The target is the UPF0102 protein HMPREF0389_00132.

Target sequence: MKNTKQLGNFGETEASNYLKSKRYVILDRNFRIRQGEIDIIALQQNILCFIEVKTRKNSDFGLACEAVNYKKQQKIRFVASVYLSTHKIKYKEIRFDVIEIYTDTQEIIHLENTF

Starting minibinder sequence: SHDPTIDLLRNAANNYDGNDEDVYRTFLYALLKHFKFLSDEEQKKRVKEILEKAKEKIVEKGHPDALDDYKKYKKIMDQ

Here is the predicted structure of the unmutated complex.
Amino acid sequence: MKNTKQLGNFGETEASNYLKSKRYVILDRNFRIRQGEIDIIALQQNILCFIEVKTRKNSDFGLACEAVNYKKQQKIRFVASVYLSTHKIKYKEIRFDVIEIYTDTQEIIHLENTF
Amino acid sequence: SHDPTIDLLRNAANNYDGNDEDVYRTFLYALLKHFKFLSDEEQKKRVKEILEKAKEKIVEKGHPDALDDYKKYKKIMDQ
């Protein structure tokens, strides 16, 4: 049996593997500052993506993007601003995504530009 | 002029609840670091504008260490 932390770690690894299979370059995982964390930072075709990963056993409440509340969105945007201010990365656009992983069906849903 | 980092910094300055002084100290440091990357004078001006808006909230909330950071970083940016 997996606790919530083990489930989250599994989900982030699955999301990373999915992104690699779609030719994303993973720049960072679990980028953390005192004020928050971004699960995955990845680059594809000059689009720099800040990605929240949600791992669930089943789809009781619909799409993951509907579950990222405003407070969490602002926290992710703040952490992204710090990342960009402290790292020189070439990109043309930025994007905020959600990846939801359903462990019972092994389904992966990647919702681009959700916030 | 198009700089997504400045857009994120402006959003943070407008929307973050200002009760945590450490958030403002981190934010001001990010402003300085990004300012040092910039060569475009209009973008530098935009960063300075964001700095002044952050200062208003820092003063309103009574964040003394963040205010000290503001004074130091403003002096650097105004050179």

All structures and binding outcomes here are predictions, and none has been checked by experiment.

The first variant applies the swaps T5Y and A30K to the starting design, which serves as the reference. In the binder's first helix, T5 rests against target L84 and hydrogen-bonds to target Y91; in its second, A30 sits on target V82. The pair is expected to hurt binding greatly. No reliable bound arrangement emerges, so the new contacts are unknown. Two much larger side chains may crowd the interface, although either could be responsible.

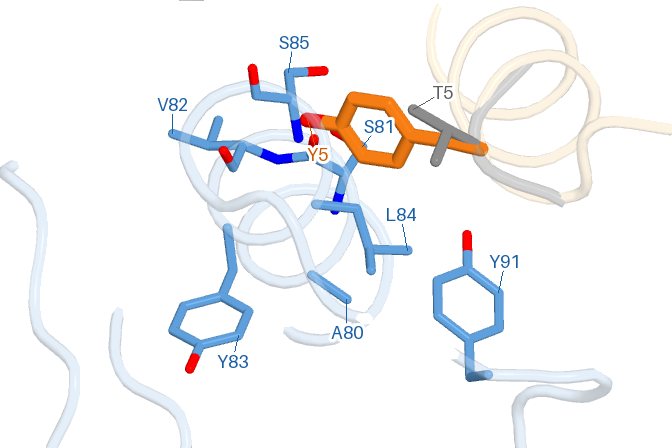
T5Y overlaid on the reference pose near target L84 and Y91, with the old side chain gray, the new one orange and target residues blue. Only one of the repeated predictions is pictured each time, with dashes for its possible hydrogen bonds; the discussion ignores those that don't recur across predictions.

The next variant combines T26E and A30S in the second helix. Binder T26 hydrogen-bonds to Q35 and lies against Q35 and F78 of the target, one turn from where A30 meets target V82. These swaps are predicted to be very harmful, and the binder cannot be placed with confidence. Glutamate may bring an unpaired charge up to the aromatic ring, while serine may suit the valine less well than alanine does.

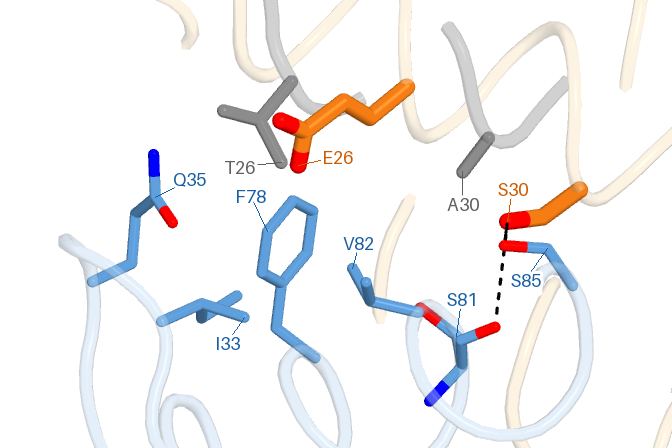
T26E and A30S with target Q35, F78 and V82.

L9Y and F37Y put a tyrosine on each binder helix, where L9 touches target S81 and F37 leans on target K88. A large loss of binding is predicted, with no dependable model of the complex. A rigid ring might fit poorly in the leucine's space, but that effect cannot be separated from the added hydroxyl at position 37.

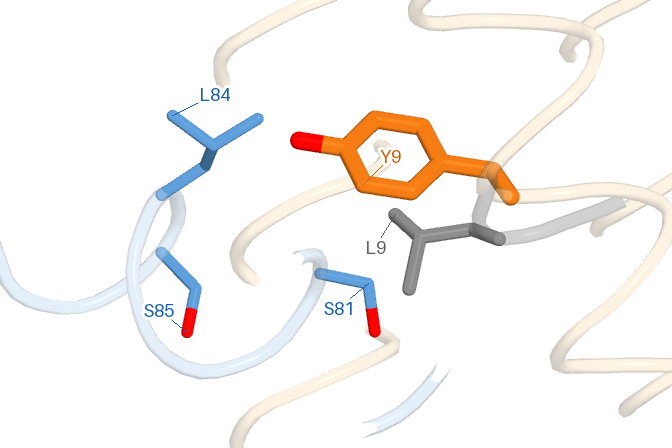
L9Y with target S81, L84 and S85.

N15F replaces a first-helix asparagine that hydrogen-bonds to target Y70, and T26Q lengthens the side chain beside target Q35 and F78. Together they are expected to hurt severely. The binder's placement is uncertain, but phenylalanine cannot make the same hydrogen bond, and glutamine, like glutamate, may be too long and polar for position 26.

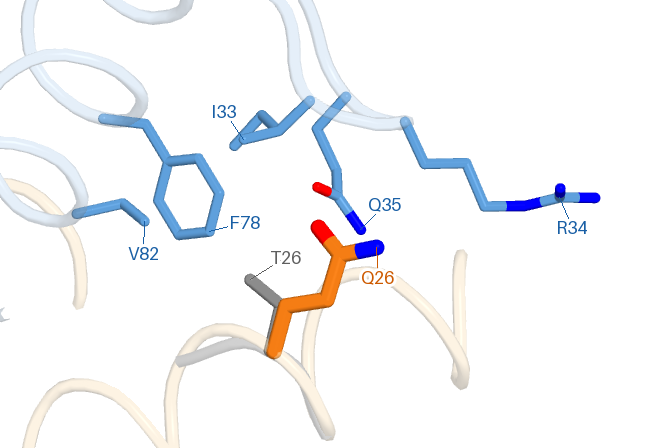
T26Q overlaid on the reference pose near target Q35 and F78.

A30L enlarges the binder residue facing target V82, while K33S shortens a second-helix lysine that only grazes target S85. This variant is predicted to be strongly harmful and yields no trustworthy complex. Leucine is chemically a good partner for valine, so a shortage of room is a plausible cause, though K33S may contribute.

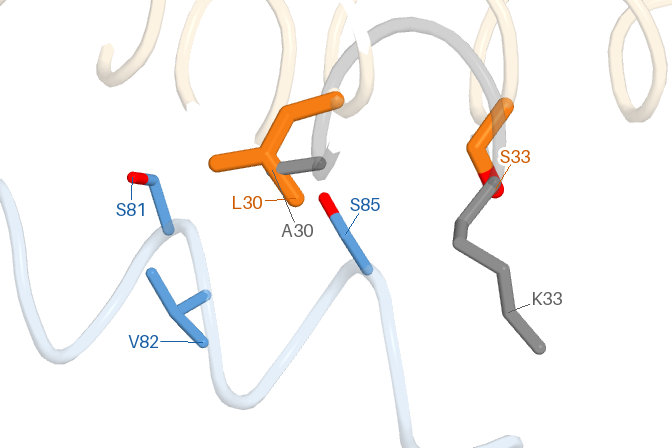
A30L and K33S with target S81, V82 and S85.

Another variant pairs A30M with F37V, changing the binder's contacts with target V82 and K88, respectively. It is expected to hurt badly, and its binding geometry remains unresolved. Even flexible methionine may be too large at position 30, while valine gives up much of the phenylalanine's reach.

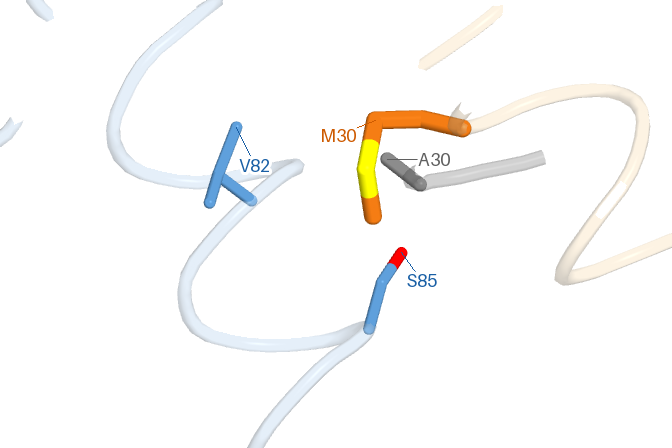
A30M with target V82 and S85.

K33D and F37L lie a turn apart on the second helix, where K33 brushes target S85 and F37 meets target K88. The combination is predicted to be highly harmful. Without a credible complex, contacts cannot explain why. Aspartate reverses the charge and is a poor helix former, either of which might matter, as might removal of the aromatic ring.

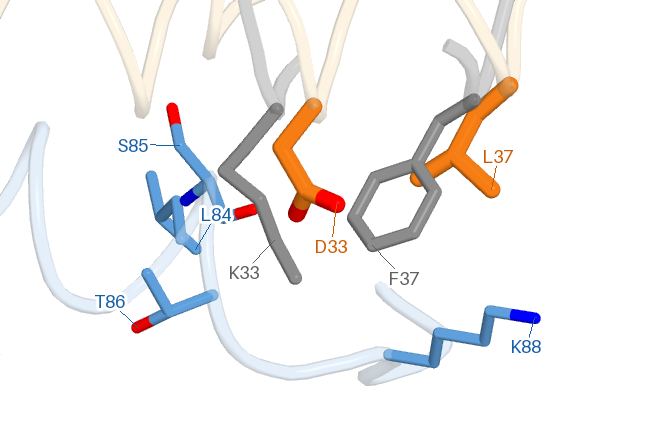
F37L and K33D with target S85, T86 and K88.

N11E and F27Y are also made on the starting design. In the first helix, N11 hydrogen-bonds to target Q74, and in the second, F27 lies against target F78. This pair is expected to help greatly, and the variant becomes the reference, carrying both swaps forward. Binder E11 lies along target R77 and forms a salt bridge with it, while Y27 keeps the contact with F78. Elsewhere, binder F37 gains contact with target H87, and binder V23 loosens against target Q35. The salt bridge is a likely source of the gain, since glutamate offers both the reach and the charge to pair with arginine, but neither swap is tested alone.

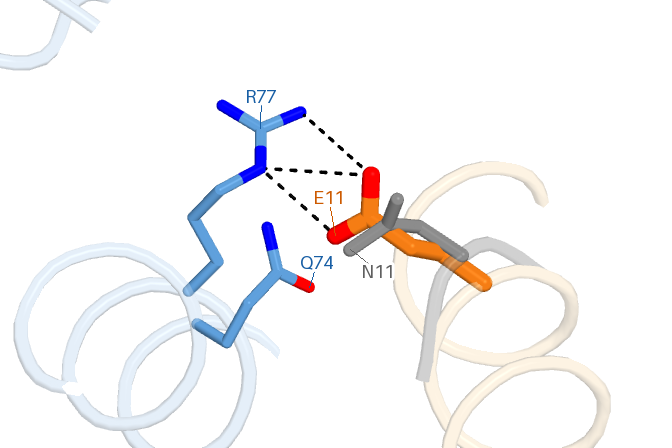
N11E with target Q74 and R77.

V23F and F37Q both alter the second helix. In the reference, V23 only skims target Q35 and F78, while F37 rests on target S85, T86 and H87. The swaps are predicted to be helpful, and both join N11E and F27Y in the new reference. Binder F23 packs against target F78. Binder Q37 hydrogen-bonds to the backbone of target L84 and S85 and touches K88, and binder K33 gains contact with target T86. The larger ring plausibly fills space that valine leaves open, while the amide may satisfy backbone groups exposed at the end of the target helix. Their separate shares are unknown.

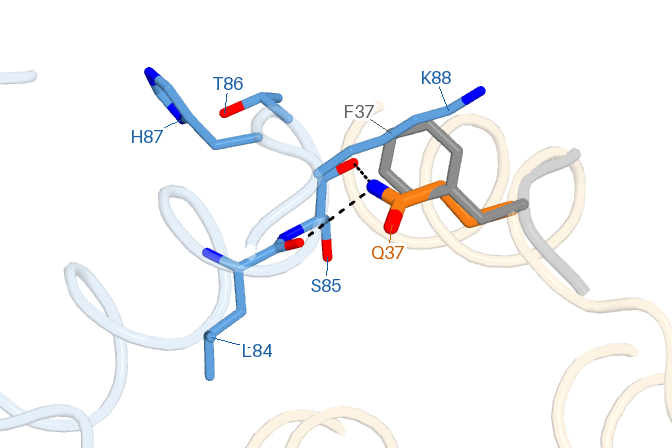
F37Q with target L84, S85, T86, H87 and K88.

F23L removes the ring that meets target F78, and A30E replaces an alanine that now both touches target V82 and makes a backbone hydrogen bond to target S85. Predicted binding suffers greatly, and no convincing complex is obtained. Glutamate would add bulk and charge beside a nonpolar side chain, and leucine may cover F78 less well than phenylalanine.

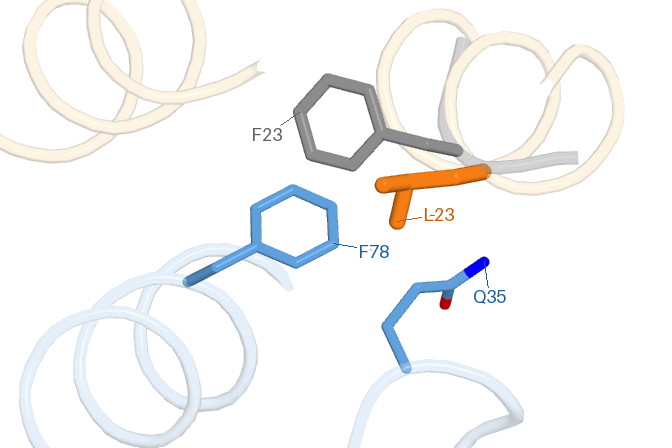
F23L overlaid on the reference pose near target Q35 and F78.

F23P and A30Q change the same binder positions, opposite target F78 and V82. They are expected to hurt heavily, leaving the binder without a well-defined placement. Proline lacks a backbone amide hydrogen and could distort the second helix. Glutamine is uncharged but may still overfill position 30.

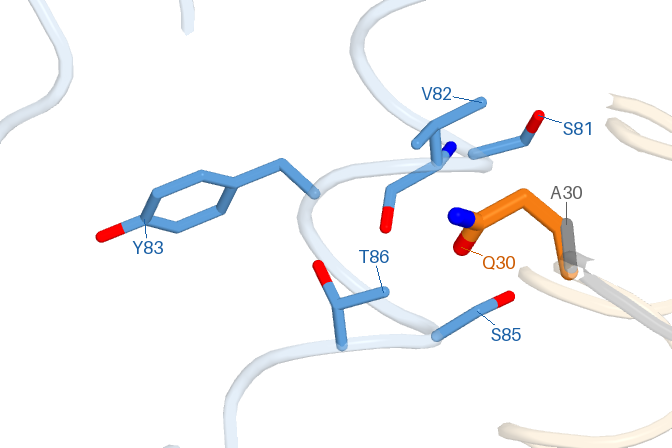
A30Q overlaid on the reference pose near target S81, V82 and S85.

N15E alters a first-helix residue that now lies only loosely against target Y70 and Q74, and H34Q replaces a second-helix histidine resting on target S85. The pair is predicted to be harmless but no real improvement, so the reference stands. Binder E15 hydrogen-bonds to Y70 and packs against both Y70 and Q74, whereas Q34 scarcely reaches target L84 and S85. Target S85 also gains a contact with binder T5 and loses its hydrogen bond with binder A30. Gains on one helix may offset losses on the other, or both swaps may matter little.

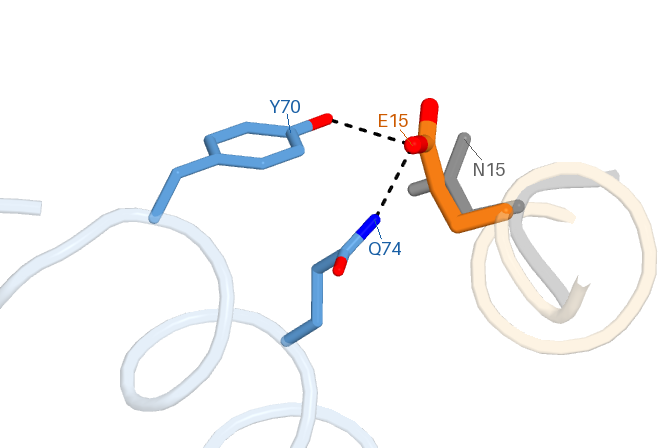
N15E with target Y70 and Q74.

F23H and Y29W exchange two aromatic residues on the second helix, where F23 contacts target F78 and Y29 has only a glancing contact with target T86. This variant is expected to hurt and is set aside. Binder H23 still meets F78, and W29 settles against T86, so the contacts alone do not explain the decline. One possibility is that the smaller, more polar histidine is a poorer partner for the target's phenyl ring.

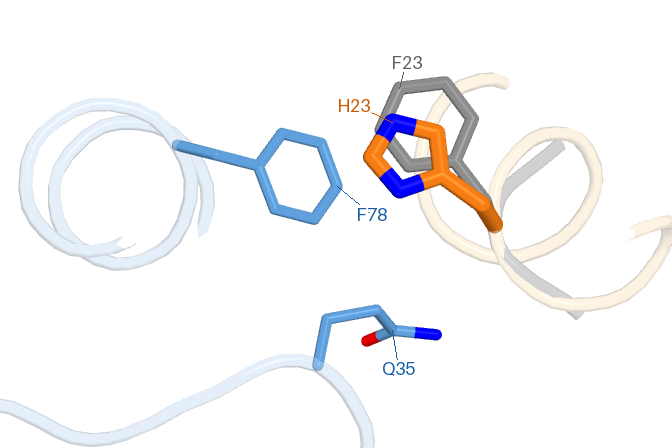
F23H with target Q35 and F78.

T5V and T26I replace two binder threonines with nonpolar residues that also branch close to the backbone. In the reference, T5 touches target L84, and T26 contacts target Q35 and F78, with a hydrogen bond to Q35. The swaps are predicted to be roughly neutral and are not carried forward. Binder V5 keeps the L84 contact, while I26 loses the hydrogen bond, retains both neighbors and also reaches target V82. Compact, branched shape may therefore matter more than the hydroxyl at these positions, although the added packing could be compensating for the lost bond.

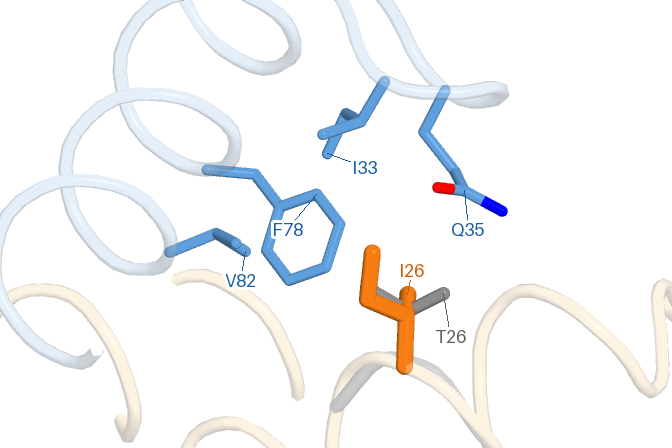
T26I with target Q35, F78 and V82.

L8K and E11I both fall on the first helix. Binder L8 nestles among target R77, A80, S81, I94 and F96, and E11 forms the salt bridge with R77. The pair is predicted to be severely harmful, with no reliable bound structure. Lysine would put a positive charge into a largely nonpolar pocket next to an arginine, and isoleucine cannot supply that arginine's counter-charge. Either change could account for the result.

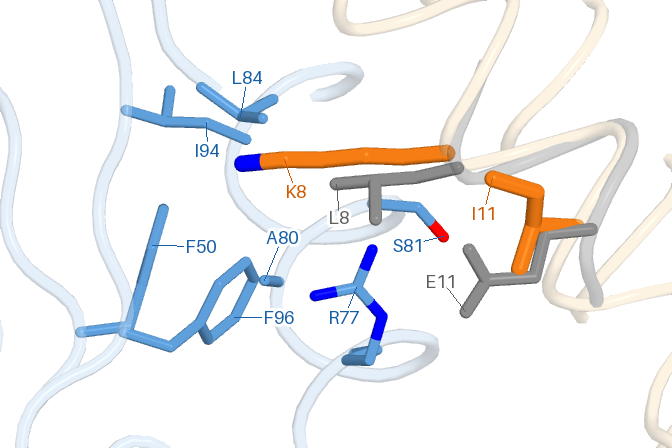
L8K and E11I overlaid on the reference pose near target R77, A80, I94 and F96.

P4E changes a proline early in the first helix that lies on target Y91 and I94. It comes with Q37R, which replaces the glutamine bonded to the backbone of target L84 and S85. Together they are expected to hurt greatly. Binder E4 keeps I94 but trades Y91 for target E93, and R37 hydrogen-bonds instead to the backbone of target H87 while still touching K88. Binder T5 gains a hydrogen bond to target Y91 and binder N15 a contact with target Q74, but binder A30 and K33 lose their interactions with target S85. Repulsion between the two glutamates and a looser hold on the end of the target helix are both plausible causes.

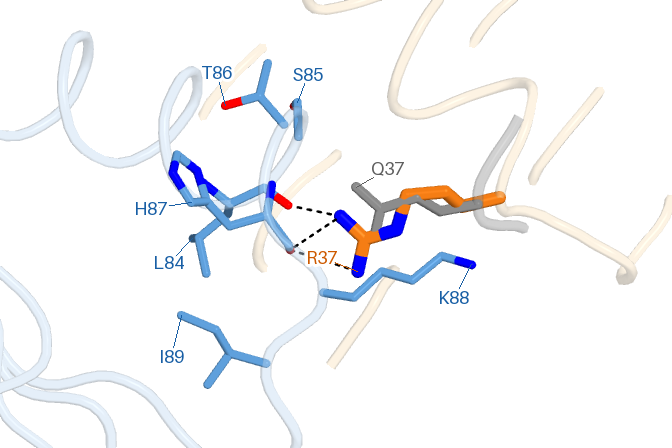
Q37R with target L84, S85, H87 and K88.

The highest-ranked design in the series carries N11E, V23F, F27Y and F37Q. Its interface is modelled with confidence, and it is predicted to bind far better than the starting design.

Final sequence: SHDPTIDLLREAANNYDGNDEDFYRTYLYALLKHFKQLSDEEQKKRVKEILEKAKEKIVEKGHPDALDDYKKYKKIMDQ

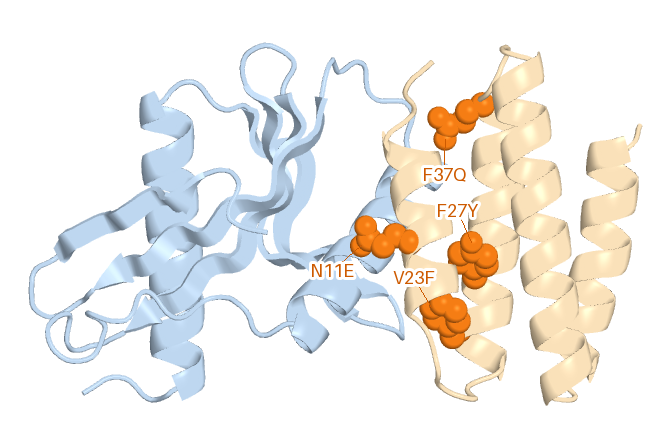
The whole final complex, with the target pale blue, the binder pale orange and the side chains that differ from the start as orange spheres.

Against this target, the predictions favor two helices that combine nonpolar packing with well-placed polar partners, though each preference is inferred from paired swaps. On the binder's first helix, they favor leucine at 8 in the pocket lined by target A80, I94 and F96, and glutamate at 11 opposite target R77. Proline at 4 covers target Y91 and I94, and either threonine or valine at 5 suits target L84.

On the second helix, the favored residues are phenylalanine at 23, tyrosine at 27 and threonine or isoleucine at 26, which join binder A12 around target F78. Alanine at 30 fits against target V82, and glutamine at 37 reaches the backbone of target L84 and S85. Binder D22 pairs with target R34, although no variant tests it. Positions 15 and 34 appear more tolerant.

The predictions disfavor every variant that replaces binder A30, even with serine. They also argue against long polar side chains at 26, a charge at 8, loss of the acid at 11, giving up the phenyl ring at 23, and an acid at 4 beside target E93.